# Mutating a minibinder against transcription elongation factor GreAB

The target was transcription elongation factor GreAB from a Clostridiales bacterium, possibly one domain of it.

Target sequence: MADSIFITNHDRKRLKELLTTQISSEEALGPHVRKLENEINKATIIHPDQADSKLITMNSVILLSLDGADMELSLVYPNEAEVSENKVSILSPIGTAILGYSEGDTIQWDVPSGTTEILIKEIVYQPESAWHDDGDES

Starting binder: SLKAAEKKLKELKKKANKLLKKGKNASKEEVEDLEEEQLDFVDYVEERYGEEGKEIVKEVYLIMEFFFPQYFPKNQ

Modelled complex:
């Protein structure tokens, strides 16, 4: 595995601001948030124009396989989380686990009944790629 | 039936979403009720449907993980 994830400079800035607010106002929502902070601090910073289309970035829509059961998730900021629409907060354990991974990657997800594997099957939508394809948006 | 379990899952998602919108305004009792309901539902689905219900159980775990991470040992 790589030593660090890739993150766009825009996402890094917003995530650092979020984590600063979270740490000062919430004491211990979970150790996964601390791991996320560490990953962001170590991350390789790239420009949105340089983001590989298979990279999970903020606001991406991802097709996952959870032990063979397919599910589509959106990776969003906390204010946009919506359980009924599978909009998963970056501050949730699964959200923190997938940021910066790519199509084809496998991640372990421990649940009460045992370990489940998450396979990143497809990046259905990536804002950075969609903006490039249109050519009109910067 | 499995269709009935899927309807219950949809109701749980709606209840969880409402609690998510409340944030700090959610009462301790509302949070505890959701917690018990989710655990009971997982047990029910696993007992009655086994492997056929695994997708439903995984979706409940996604909700539980957000609200009740103490049931999920380290994911990293």

All structures and binding outcomes here were predicted, not measured.

## Step 1: K58F

K58F, in the binder's helix 3, came out ahead of the starting design in the prediction and became the incumbent. The lysine had formed a salt bridge with target D67 and touched T116. In a shifted pose, the phenylalanine lay against target L66, A69, M71 and W109. Covering that hydrophobic patch was probably worth more than the ion pair.

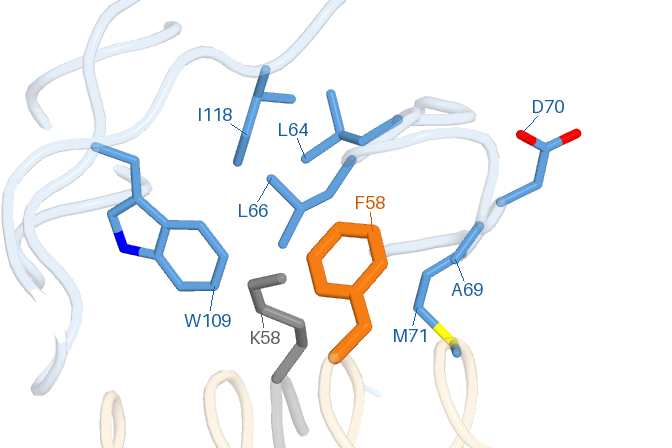
K58F near target L66, A69, M71 and W109, with the old side chain gray, the new one orange and target residues blue. The close-ups each come from a single predicted structure, whose polar contacts are dashed; only those that persist from model to model count as bonds in the text.

## Step 2: Y61E and E65I

This helix 3 pair scored far below the incumbent and was dropped. Binder Y61 had rested on target W109, V111 and P112, while E65 had hydrogen-bonded to target W109 and the I94 backbone. The variant could not be placed reliably. Putting charge on a nonpolar patch and removing a hydrogen-bonding side chain were both plausible causes.

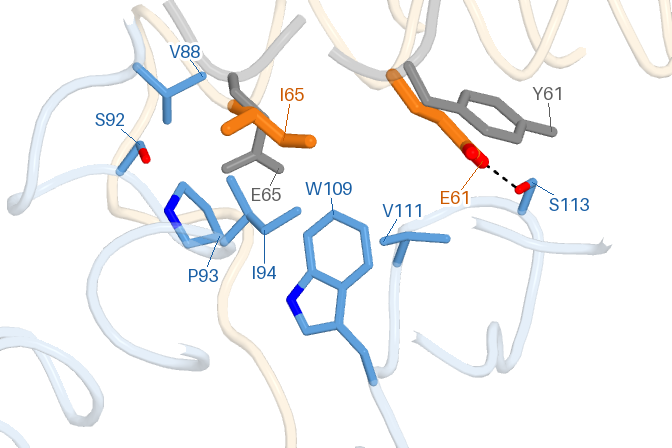
Y61E and E65I near target P93, I94, W109 and V111.

## Step 3: K28L, I63A and P73L

These mutations gave a better predicted binder and were kept. In helix 3, the new leucine reached target E27 and A28, where proline had made no lasting contact, while I63A gave up most of its contact with target V83. Binder position 28, in helix 2, stayed off the interface. The added contact may have helped, but no mutation was tested alone.

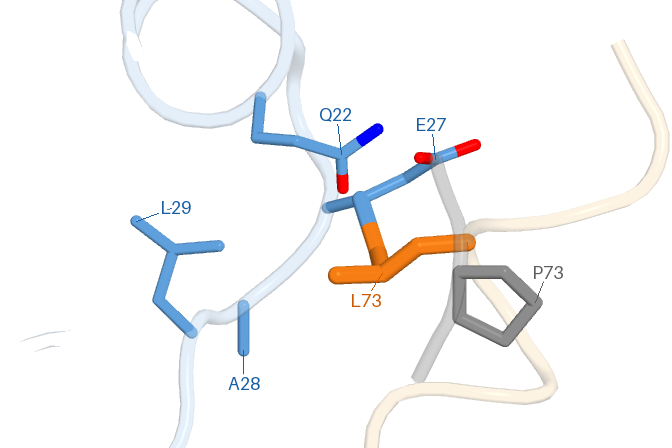
P73L beside target Q22, E27, A28 and L29.

## Step 4: E11K and E29K

The double mutant was predicted to bind more tightly and became the incumbent. Neither position, in helices 1 and 2 respectively, touched the target consistently before or after, so contacts did not explain the gain. Added positive charge may have suited this acidic target.

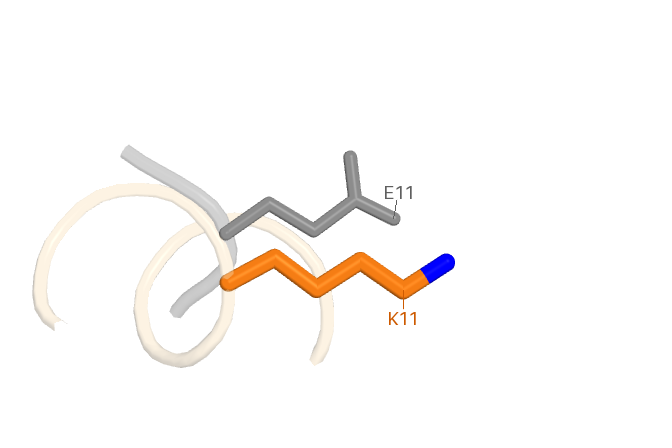
E11K, with no target residue near enough to draw.

## Step 5: F66A

F66A came out behind in the prediction and was discarded. From helix 3, the ring had covered target A81, E82, V83, N86, K87 and V88, whereas alanine only grazed V83. A methyl group was presumably too small for that surface.

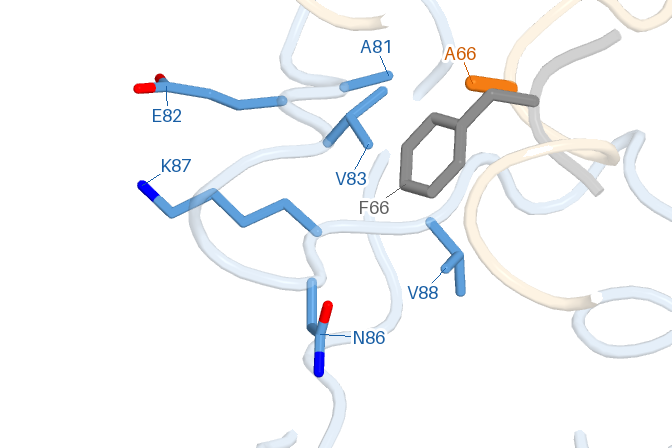
F66A beside target A81, E82, V83, N86, K87 and V88.

## Step 6: A16Q, L39I and E59Q

Predicted binding was far weaker, so the incumbent stayed. A16Q in helix 1 loosened contact with target V83, and L39I in helix 2 lost target P112. E59Q in helix 3 still touched target M71 but no longer hydrogen-bonded to N86. The pose shifted, and binder K13 and N17 lost hydrogen bonds too, leaving no single culprit.

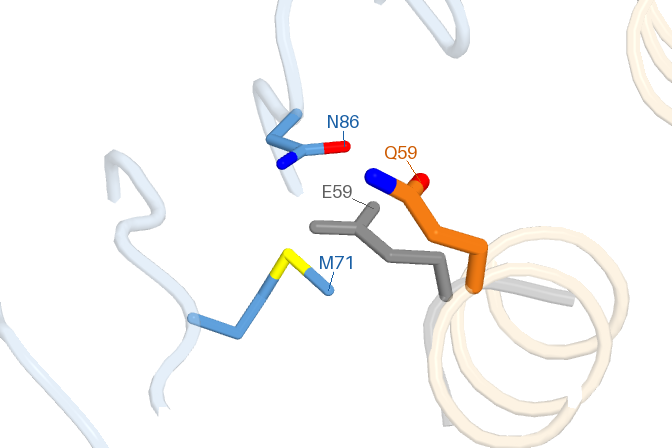
E59Q with target M71 and N86.

## Step 7: E55Y, E65P and F72Y

These helix 3 mutations made a much poorer predicted binder and were rejected. Binder positions 55 and 72 had little target contact either way. Proline at 65 lost the hydrogen bonds to target I94 and W109 and merely brushed S92 and P93, and the pose moved. Since proline also disrupts helices, it was the likeliest cause.

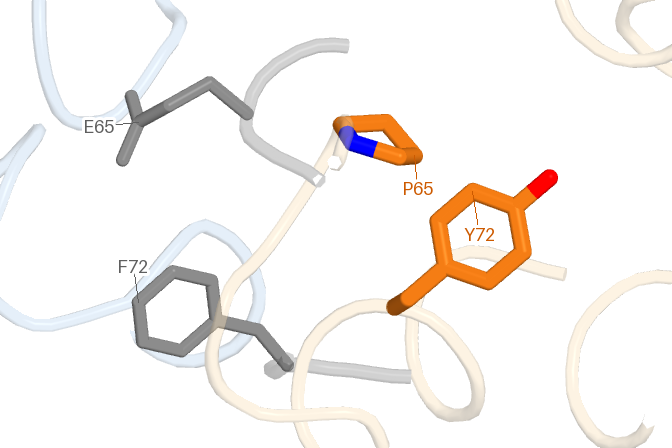
E65P and F72Y, with the old binder laid onto the new pose and no target residue near enough to draw.

## Step 8: E35I, E55R and F72A

This set scored above the incumbent and replaced it. In helix 3, arginine at 55 settled against target D70, which glutamate had only grazed, and F72A gave up a faint contact with target H32. Binder position 35, in helix 2, remained uninvolved. Exchanging like charges for opposite ones near D70 may have helped, although no salt bridge appeared.

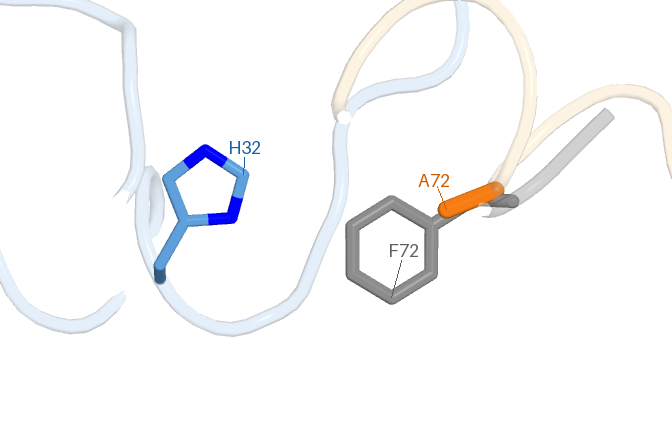
F72A near target H32.

## Step 9: N17A, E65D and F66H

The prediction put this variant behind, and it was dropped. N17A in helix 1 removed hydrogen bonds to target E82 and the V83 backbone. The smaller, more polar histidine at 66 kept target E82, V83 and V88 but lost A81 and K87. Aspartate at 65 preserved both of glutamate's hydrogen bonds, making the other mutations likelier suspects.

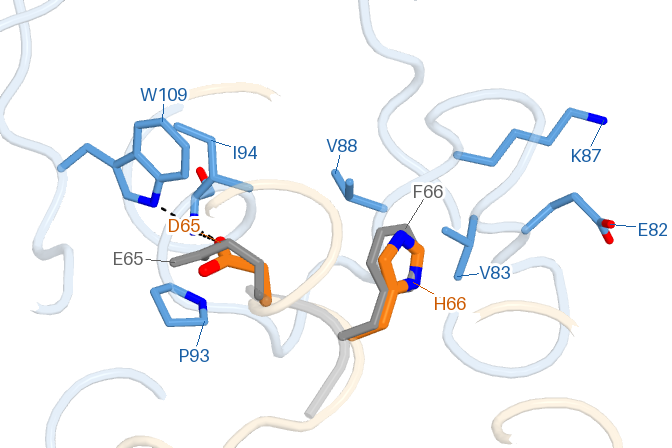
E65D and F66H near target E82, V83, V88, I94 and W109.

## Step 10: R55K, F66A and L73M

The trio was predicted to bind more weakly and was not kept. Alanine at 66 again left only a trace of contact with target V83. Lysine at 55 barely reached target D70, and methionine at 73 lost a marginal contact with target A28. F66A had been costly alone, so it may have accounted for this result.

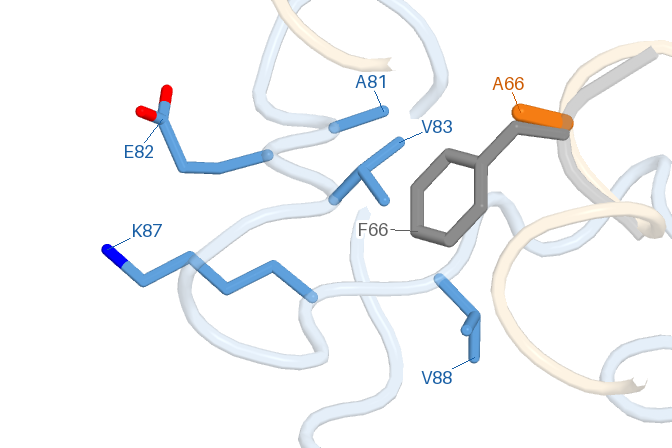
F66A with target A81, E82, V83, K87 and V88.

## Step 11: E36K, Q38A and P69I

These mutations came out ahead in the prediction and were carried forward. The two in helix 2 had no persistent target contacts. In helix 3, isoleucine at 69 met target L29, L91 and S92, which proline had not engaged. Binder F68 also gained target L29, and Q70 hydrogen-bonded to the target P78 backbone, although helix 1 lost some contacts. New hydrophobic packing and a more regular helix were plausible contributors.

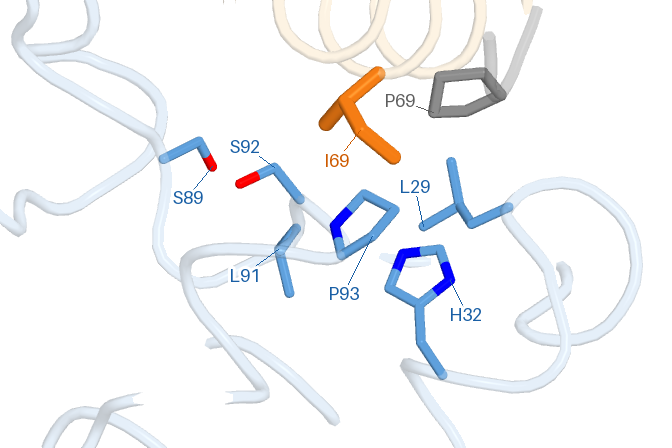
P69I near target L29, L91 and S92, with the old binder laid onto the new pose.

## Step 12: F66W

F66W scored below the incumbent and was set aside. Tryptophan kept target A81 and V83 but lost E82, and binder N17 lost its hydrogen bond to that same residue. With alanine also predicted to be poorer, the site seemed to want a particular fit rather than maximum bulk.

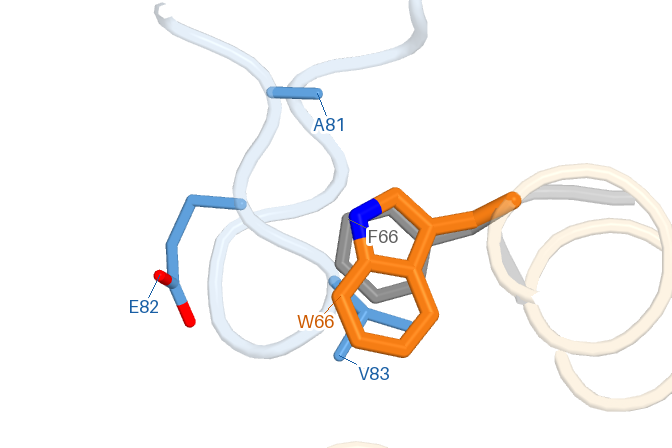
F66W beside target A81, E82 and V83.

## Step 13: K13R and Y61A

This pair was a poorer predicted binder, leaving the incumbent in place. In helix 1, lysine had touched target V83 and hydrogen-bonded to N86, but arginine only skimmed both. Alanine at 61 retained target W109 and V111 but fell short of P112. Either loss could have mattered.

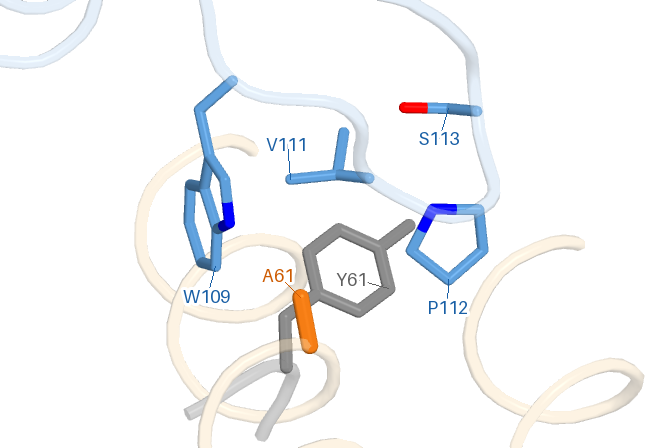
Y61A near target W109, V111, P112 and S113.

## Step 14: K13L, Y61L and L62Y

The variant fell far behind in the prediction and was rejected. It had no dependable pose, so its contacts could not be read. Binder L62, in helix 3, had nestled among target M71, L73, V88, I94 and W109, where a larger, hydroxyl-bearing ring may not have fitted. The other mutations removed K13's hydrogen-bonding amine and Y61's ring.

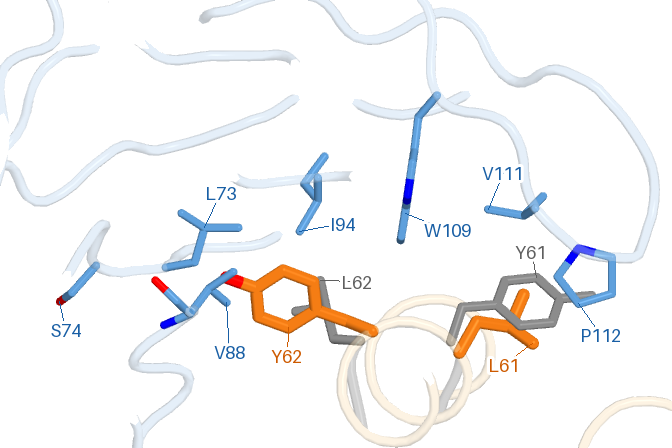
L62Y and Y61L near target L73, V88, I94, W109 and V111, with the variant laid onto the earlier design's pose.

## Step 15: E59S, Q70V and Q76T

These were predicted to bind much more weakly and were discarded. In helix 3, serine at 59 hardly reached target M71, and valine at 70 lost the hydrogen bond to target P78. Binder Q76, in the terminal loop, had hydrogen-bonded to the backbone of target Q22 and S24, whereas threonine only grazed A28. All three replacements were shorter, suggesting that reach mattered.

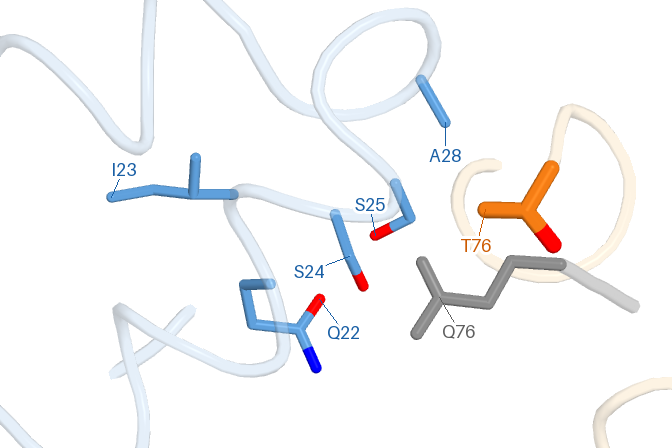
Q76T near target Q22, I23, S24 and A28.

## Step 16: F68L

F68L, in helix 3, came out behind in the prediction and was not adopted. Phenylalanine had leaned on target L29, while leucine made no sustained contact. Binder K13 and Q76 also lost hydrogen bonds, so the ring may have steadied the wider interface.

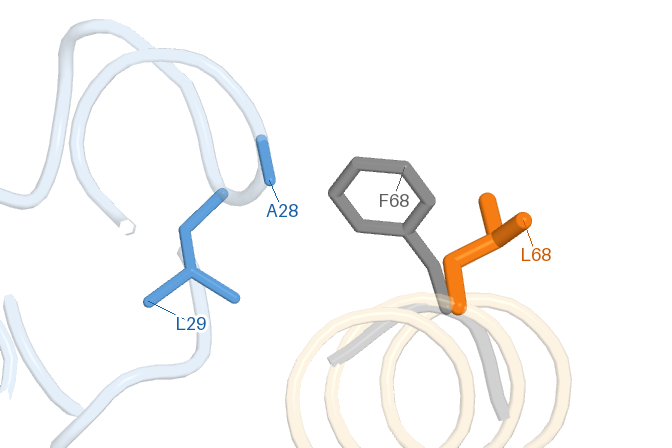
F68L beside target A28 and L29.

## The resulting design

The best design was the incumbent from step 11, a far better predicted binder than the start, with a confidently modelled interface. It carried E11K, K28L, E29K, E35I, E36K, Q38A, E55R, K58F, I63A, P69I, F72A and P73L.

Final sequence: SLKAAEKKLKKLKKKANKLLKKGKNASLKEVEDLIKEALDFVDYVEERYGEEGKRIVFEVYLAMEFFFIQYALKNQ

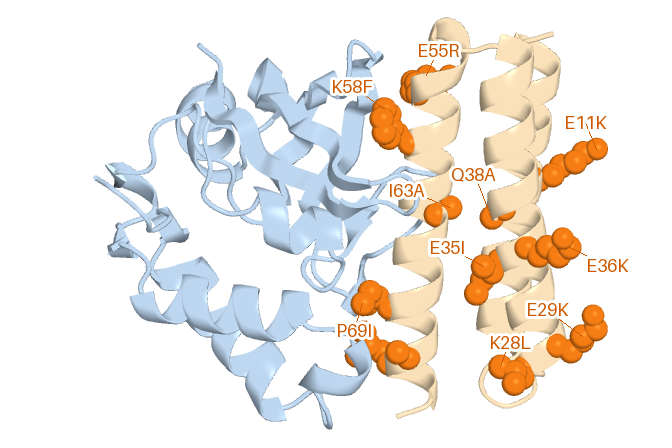
The final complex, with the target pale blue, the binder pale orange and side chains that differ from the start as orange spheres.

## What this target wanted

The predictions favored a largely hydrophobic face on binder helix 3. Single mutations supported phenylalanine at 58 against target L66, M71 and W109, at 66 against target A81 to V83, and at 68 against target L29. Combined mutations suggested tyrosine at 61 over target W109, V111 and P112, leucine at 62 in the neighboring hydrophobic patch, and aliphatic side chains at 69 and 73 by target L29 and L91.

Among polar groups, the predictions favored an acid at binder position 65 to hydrogen-bond with target I94 and W109, along with K13, N17, Q70 and Q76 at the edges, though none was tested alone. Replacing outlying glutamates with lysine also appeared helpful.

They argued against shrinking or enlarging binder F66 and shrinking F68 and, less directly, against charge at 61, extra bulk at 62, proline in helix 3's binding face, and shortening the glutamines that reached the target's backbone.